Designing a nanobody against a Comamonadaceae lipoprotein

The target is a predicted lipoprotein from Comamonadaceae with a conserved Yx(FWY)xxD motif; the sequence used may be one domain of it.

Target sequence: MKIRLIPTLALSLLALASTFSQADMAVKGSAGLMVNSTGMTVYTFDKDVAGSGKSTCNGPCLTLWPAVMATADAKPQGDLSIVTRDDGGKQWAYKGKPLYLYSADGKPGDKMGDNFKDVWHVIKF

Starting nanobody, 124 residues: QVQLVESGGGLVQAGGSLRLSCAASRRTVTIDAMAWFRQAPGKEREFVAKIIWISGRTTYGDSVKGRFTISRDKGKNTVYLQMDSLKPEDTAVYYCAAVGLADDDIDTNYKMYWGQGTQVTVSS

Predicted structure:
């Protein structure tokens, strides 16, 4: 008879389920700011229209403001949704606004992009 | 409206070094980043390195990480690429690029500006 207890022992590895804890979220809150999975500050861009499904920072803009990319299997969660970029990549959005990093930020806690040209903003909560 | 002029290309033996320079002039653009790209015959243009102008933060392509160093002199509006431990696979035309906003921009419409390129040839 085939060994069915091995699959049950694999299910007892509930530690694999714990790898999906809040610490594994692609975008999360930290110290009153929204950050990505490595603790880097994320930004919105005022030229983006909330809920439009479009990101307007493309091409050379991405050199300064990289998109916060989602994996192909990522799913919306609460206020987080996914926008498909013009190049087909998936980007996280918060309350319908696409999210970006800022290339001048070097470490968690940096927010050098806040209010850049008055159109780039951190997210506080 | 920026002019980018590359220099420092040439022929070098494998294992050798070269230093490229790229000067930006005639600027009506606030430069926010400068970068190096390269294109070998029959291949697509490849990212080599970038430097964020205000912070000095650098990023490298995987194929050059640890061998190439990008740097800047803000006073001369010049970016450099120090290329060490050169391999025949590094043979390409190297292009300087700048990313920025026109001084009269109101829409945050970033543009990329390109130099004409400089040839680097690494002999085996």
């Amino acid at each position: 008879m085939k060994i069915r207890l091995i699959p049950t022992l694999a299910l007892s590895l509930l530690a694999l389920a714990s790898t999906f804890s809040q610490a594994d979220m692609a975008v999360k809150g930290s110290a009153g700011l929204m950050v990505n999975s490595t603790g880097m500050t994320v930004y919105t861009f005022d030229k983006d229209v909330a809920g439009s499904g479009k990101s307007t920072c493309n091409g050379p803009c991405l050199t300064l403001w990289p998109a916060v990319m989602a994996t192909a299997d990522a799913k919306p969660q609460g206020d987080l949704s996914i926008v498909t970029r013009d190049d087909g990549g998936k980007q996280w959005a918060y309350k319908g606004k696409p999210l970006y990093l800022y290339s001048a930020d070097g470490k968690p806690g940096d927010k050098m992009g806040d209010n850049f040209k008055d159109v780039w903003h951190v997210i506080k909560f | 409206q920026v002019q980018l002029v590359e220099s420092g290309g040439g022929l070098v033996q494998a294992g050798g070094s070269l230093r490229l320079s790229c000067a930006a002039s005639r600027r009506t653009v606030t430069i926010d980043a400068m970068a190096w790209f390269r294109q070998a015959p029959g291949k697509e243009r490849e990212f080599v390195a970038k430097i964020i102008w205000i912070s000095g933060r650098t990023t490298y392509g995987d194929s050059v990480k640890g061998r190439f160093t990008i740097s800047r002199d803000k006073g001369k509006n010049t970016v450099y690429l120090q290329m060490d431990s050169l391999k025949p696979e590094d043979t390409a035309v190297y292009y300087c690029a700048a990313v920025g906003l026109a001084d009269d921009d109101i829409d945050t419409n970033y543009k990329m500006y390109w130099g004409q390129g400089t040839q680097v040839t690494v002999s085996s």

The site combines the target's helical Pro60, Cys61, Thr63 and Leu64 with loop residues including Phe45, Lys47, Trp65, Tyr102 to Gly106, Phe116 and Lys117. Numbering runs sequentially along each chain, without an antibody scheme. All structures and effects here are computed by a model, not measured. Every substitution is in the nanobody, and each design is built on and compared with the current lead, initially the starting sequence.

What happens with Lys50Tyr in CDR2 and Val99Thr in CDR3?

Result: Predicted binding is greatly reduced. In the current lead, Lys50 hydrogen-bonds to the backbone of target Thr63, and Val99 rests against target Pro60, Thr63 and Leu64. The new design cannot be placed reliably. A bulky ring may fit poorly in lysine's place, or a hydroxyl may disturb valine's nonpolar contact, but the two effects cannot be separated.

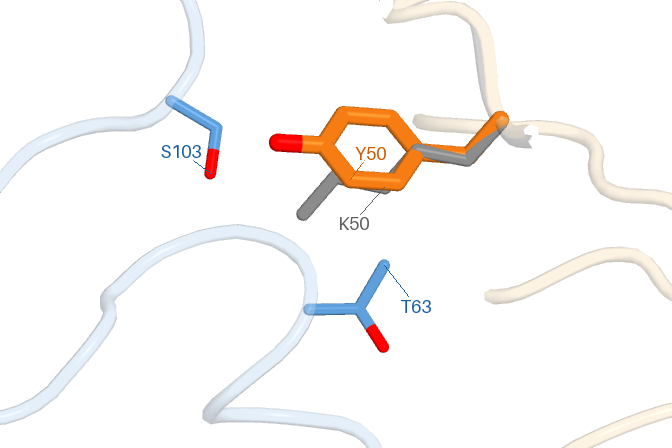
Lys50Tyr laid onto the earlier pose near target Thr63 and Ser103, with the old side chain gray, the new one orange and target residues blue. Dashes in these pictures mark polar contacts in a single prediction; the text counts only contacts that most of the models share.

What does Ser55Gly do in CDR2?

Result: Predicted binding is essentially unchanged. Ser55 lies against target Ala104 and Met112, whereas glycine makes no lasting contact, so the serine side chain seems to contribute little. The current lead stays.

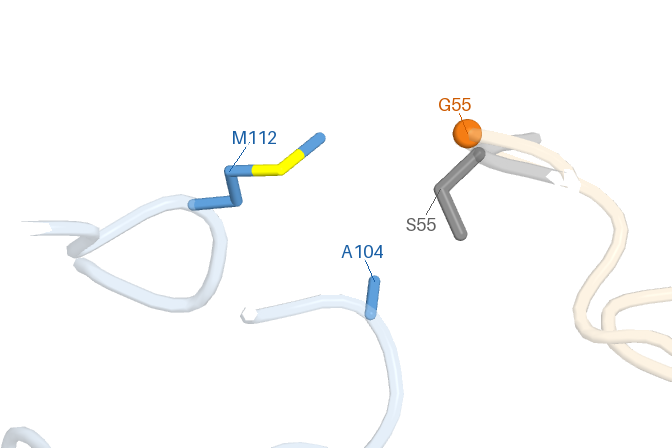
Ser55Gly beside target Ala104 and Met112.

How do Ser55Val and Arg57Leu in CDR2 fare with Lys111Asp and Met112Thr in CDR3?

Result: The combination is expected to hurt badly. Besides altering Ser55, it removes Arg57, which runs along target Ala104 to Gly106 and hydrogen-bonds to the Asp105 backbone. It also replaces the nanobody's Met112, which sits on target Pro60, and Lys111, which grazes it. No dependable pose emerges. Leucine cannot supply arginine's hydrogen bond, a plausible cause, though any of the four may be responsible.

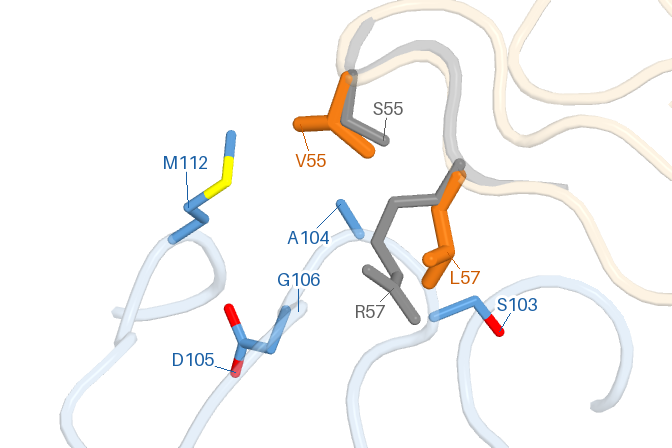
Arg57Leu and Ser55Val laid onto the earlier pose near target Ser103 to Gly106 and Met112.

What about Ile54Asn in CDR2?

Result: The design is predicted to bind about as well as the current lead, which remains. Ile54 only brushes target Ala104, and asparagine finds no consistent partner. Nanobody Asn109 gains a hydrogen bond to target Lys47, perhaps offsetting the loss of Tyr110's bond to target Trp65 and of some CDR2 packing.

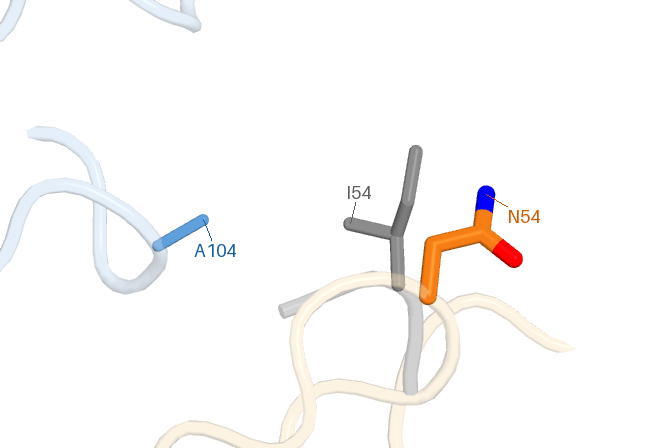
Ile54Asn near target Ala104.

What follows from Asp32Ala in CDR1?

Result: Predicted binding falls sharply. Both side chains touch target Leu64, so the local contacts do not explain the drop. Elsewhere, nanobody Thr108 picks up target Lys117 and Trp120, while Arg57 loses packing on target Asp105 and nanobody Met112 leaves target Pro60. The aspartate may help set how the loops sit.

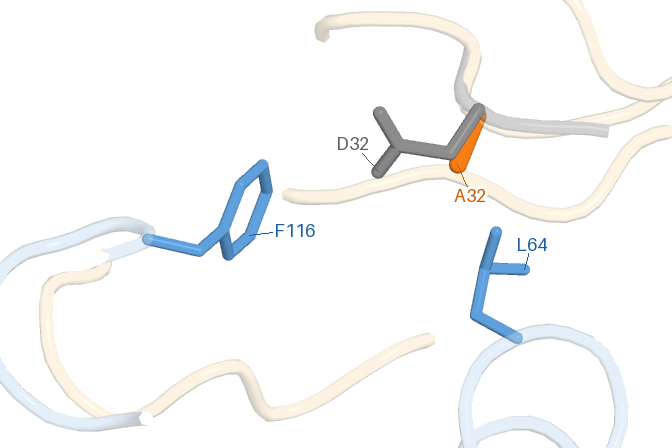
Asp32Ala beside target Leu64 and Phe116.

How does Asp107Glu in CDR3 compare?

Result: It makes no appreciable difference to predicted binding and is not kept. Asp107 skims target Lys47; the glutamate hydrogen-bonds to it through its own backbone, making no evident use of its longer side chain. Nanobody Asn109 also bonds to that lysine, while Ile52 loses contact with target Leu64.

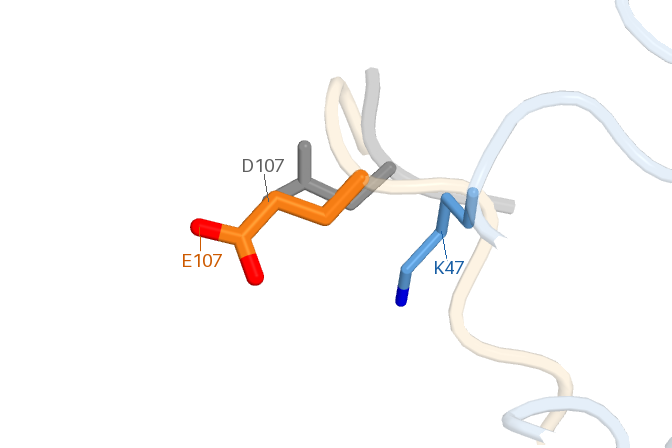
Asp107Glu next to target Lys47.

What is the effect of Tyr110Arg in CDR3?

Result: The design is predicted to bind far worse. Tyr110 nestles among target Pro60, Cys61, Leu64 and Trp65, and hydrogen-bonds to the tryptophan. With arginine, the model finds no convincing arrangement. This largely nonpolar patch probably suits an aromatic ring better than a flexible, charged chain.

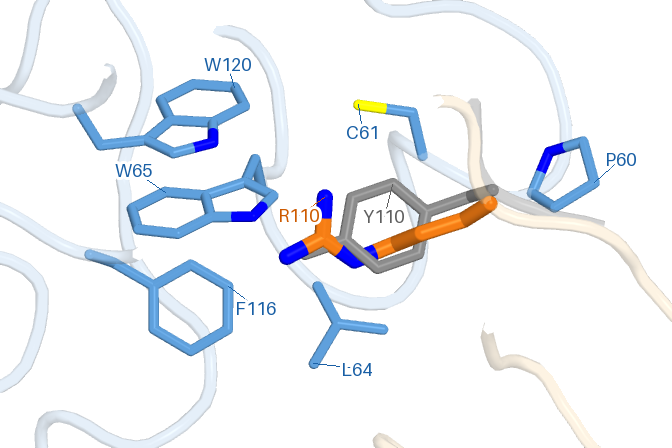
Tyr110Arg laid onto the earlier pose near target Pro60, Cys61, Leu64 and Trp65.

What if Asp32Phe, Ile54Asn, Ser55Ala and Ile106Pro come together?

Result: Predicted binding is reduced. Phe32 keeps target Leu64 and adds Phe116, while Ala55 retains target Ala104 but loses Met112. Asn54 and CDR3's Pro106 make no stable contact, and nanobody Ile52 slips off target Leu64. Losing the aspartate would fit the alanine result, but proline could also distort its loop.

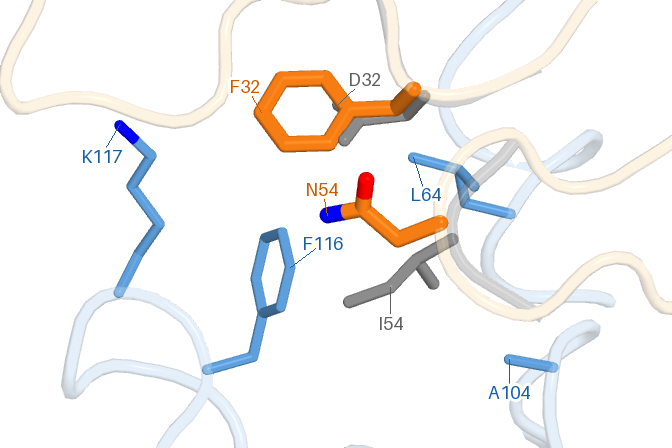
Asp32Phe and Ile54Asn with target Leu64, Ala104, Phe116 and Lys117.

What do Ile106Thr and Thr108Phe do in CDR3?

Result: The pair is expected to help, and this design becomes the current lead. Thr108 touches target Phe45; phenylalanine keeps that contact and reaches target Lys117 and Val119. A broad ring can cover nonpolar surface, including lysine's carbon chain, that threonine leaves open. Position 106 has no regular contact before or after, making the ring the likelier cause, though neither substitution is tested alone.

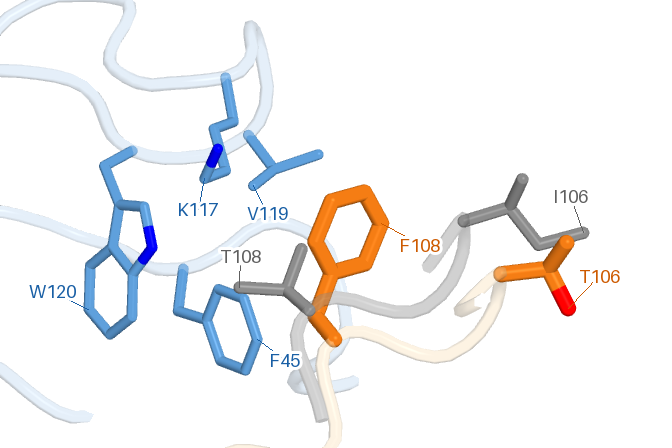
Thr108Phe and Ile106Thr with target Phe45, Lys117, Val119 and Trp120.

What happens with Tyr110Phe?

Result: Predicted binding is improved, and the substitution joins the current lead. Just before this change, Tyr110 contacts target Pro60, Cys61 and Leu64, and no longer bonds to Trp65. Phenylalanine keeps those contacts and adds target Trp65 and Phe116. Shedding a hydroxyl that has no target partner may let the ring settle more closely.

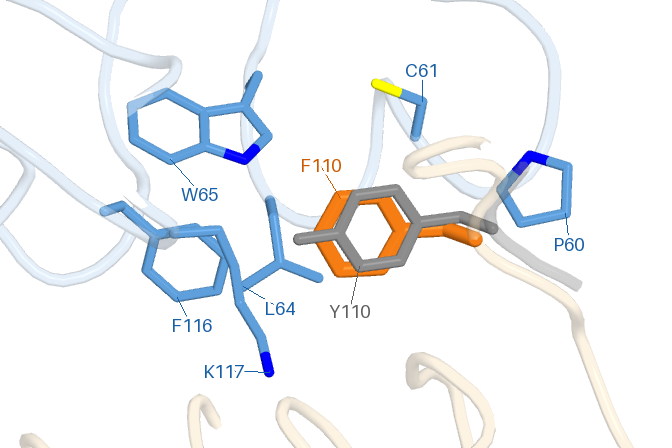
Tyr110Phe among target Pro60, Cys61, Leu64, Trp65 and Phe116.

How does Ala102Glu in CDR3 fare?

Result: Predicted binding stays about level, so the current lead stands. Neither residue holds a contact with the target, which probably leaves the added charge facing solvent.

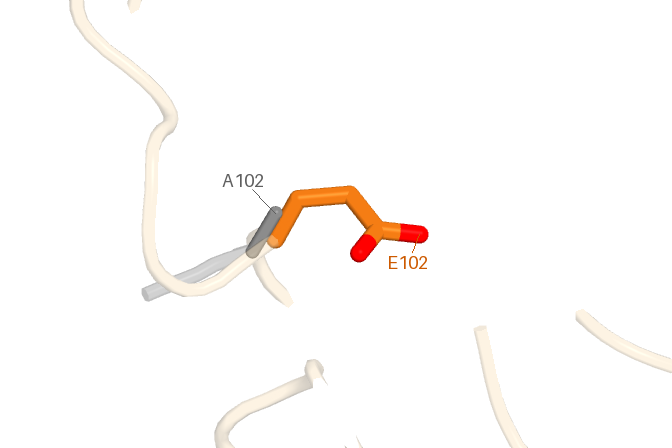
Ala102Glu, with no target residue close enough to draw.

What about Val99Ile with Phe110Tyr?

Result: This design is predicted to bind worse and is set aside. Ile99 keeps target Pro60 and Thr63 but loses Leu64. Tyr110 gives up target Trp65 and Phe116, while nanobody Phe108 gains target Lys47. Reversing the earlier gain at 110 could account for the decline, so isoleucine's own effect is uncertain.

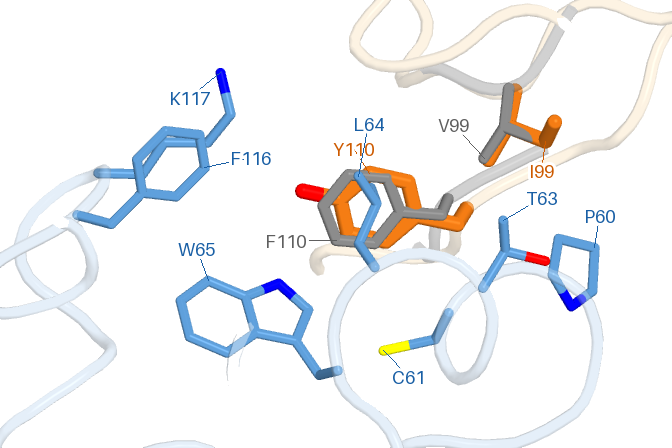
Phe110Tyr and Val99Ile with target Pro60, Thr63, Leu64, Trp65 and Phe116.

What does Leu101Phe do in CDR3?

Result: It is expected to hurt considerably. Both residues lie against target Lys117, so the contacts offer no explanation. The larger, rigid ring may crowd its neighbours or shift the loop.

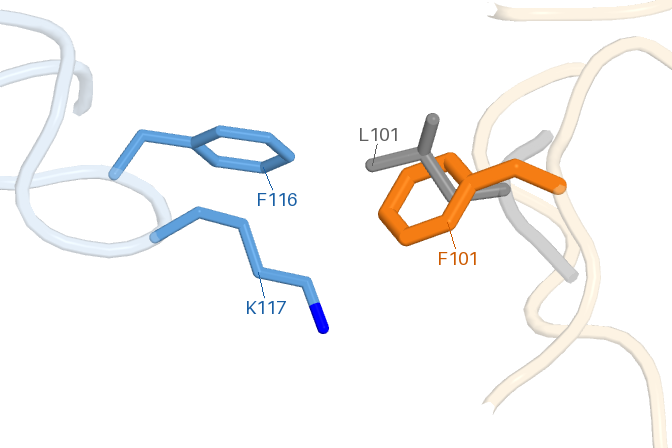
Leu101Phe beside target Phe116 and Lys117.

What comes of Trp53Leu, Ile54Asn and Ser55Gly in CDR2, together with Phe110Tyr?

Result: The design is predicted to bind better, and all four substitutions pass into the current lead. Position 53 stays clear of the target. Asn54 hydrogen-bonds to target Tyr102, which isoleucine only grazed, and Gly55 trades packing on target Ala104 for a faint touch on Met112. Tyr110 again loses target Trp65 and Phe116.

Elsewhere, nanobody Asp32 gains target Phe116 and a salt bridge to Lys117. The backbone hydrogen bond to target Lys47 moves from nanobody Asp107 to Thr106, and Arg57 loses its bond to target Asp105. Asn54 and Gly55 were each neutral in the starting nanobody, and tyrosine previously trailed phenylalanine, so the gain may reflect a collective adjustment of the loops. No single substitution can be credited.

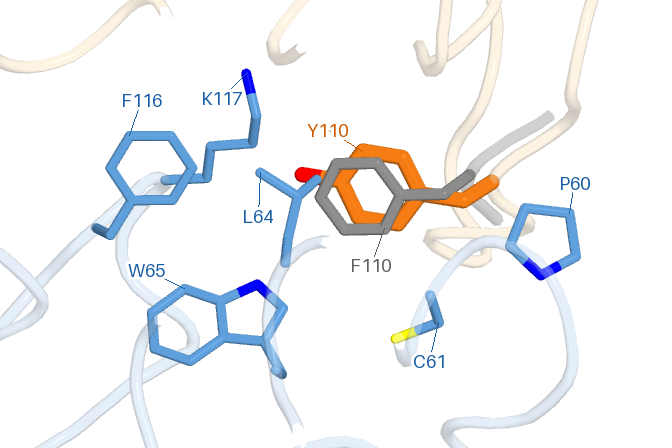
Phe110Tyr among target Pro60, Cys61, Leu64, Trp65 and Phe116.

What is the effect of Lys111His in CDR3?

Result: Predicted binding is effectively the same, and lysine stays. Either side chain only skims target Pro60, suggesting a peripheral position.

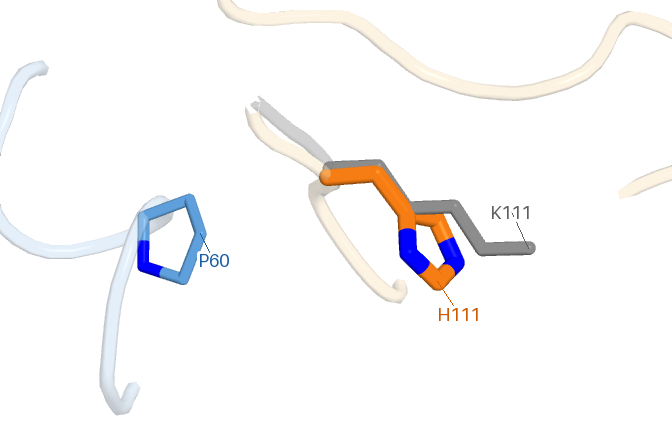
Lys111His near target Pro60.

The best design overall carries Trp53Leu, Ile54Asn, Ser55Gly, Ile106Thr and Thr108Phe, with position 110 back at tyrosine. It is predicted to bind far better than the start, through a confidently modelled interface.

Final nanobody: QVQLVESGGGLVQAGGSLRLSCAASRRTVTIDAMAWFRQAPGKEREFVAKIILNGGRTTYGDSVKGRFTISRDKGKNTVYLQMDSLKPEDTAVYYCAAVGLADDDTDFNYKMYWGQGTQVTVSS

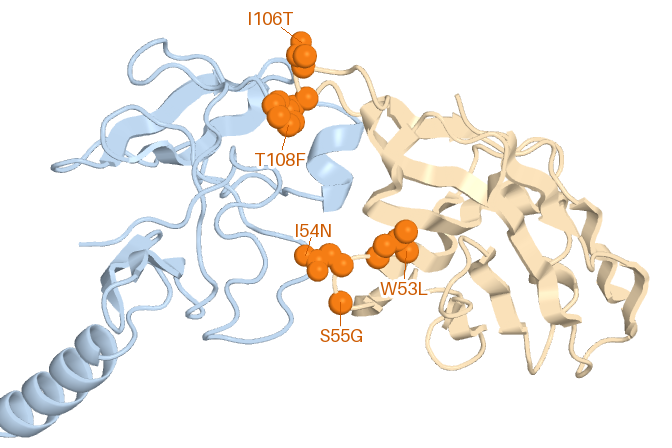
The final complex, with the target pale blue, the nanobody pale orange and side chains that differ from the start as orange spheres.

The predictions favor two aromatic residues in the nanobody's CDR3: phenylalanine at 108, over target Phe45, Lys47, Lys117 and Val119, and phenylalanine or tyrosine at 110, against target Pro60, Cys61 and Leu64. They also favor keeping aliphatic Val99 on the target's helix and Leu101 beside its Lys117.

Polar contacts surround this packing in the final model. Nanobody Asp32 and Asp107 form salt bridges with target Lys117 and Lys47, respectively. Nanobody Lys50 and Arg57 bond to the target backbone at Thr63 and Ser103, and Asn54 bonds to target Tyr102. Nanobody positions 55, 102 and 111 tolerate the single substitutions tried.

The predictions argue against arginine at 110, phenylalanine at 101 and alanine at 32. Replacing Lys50, Arg57 or Val99 also looks risky, although that evidence comes only from combined substitutions.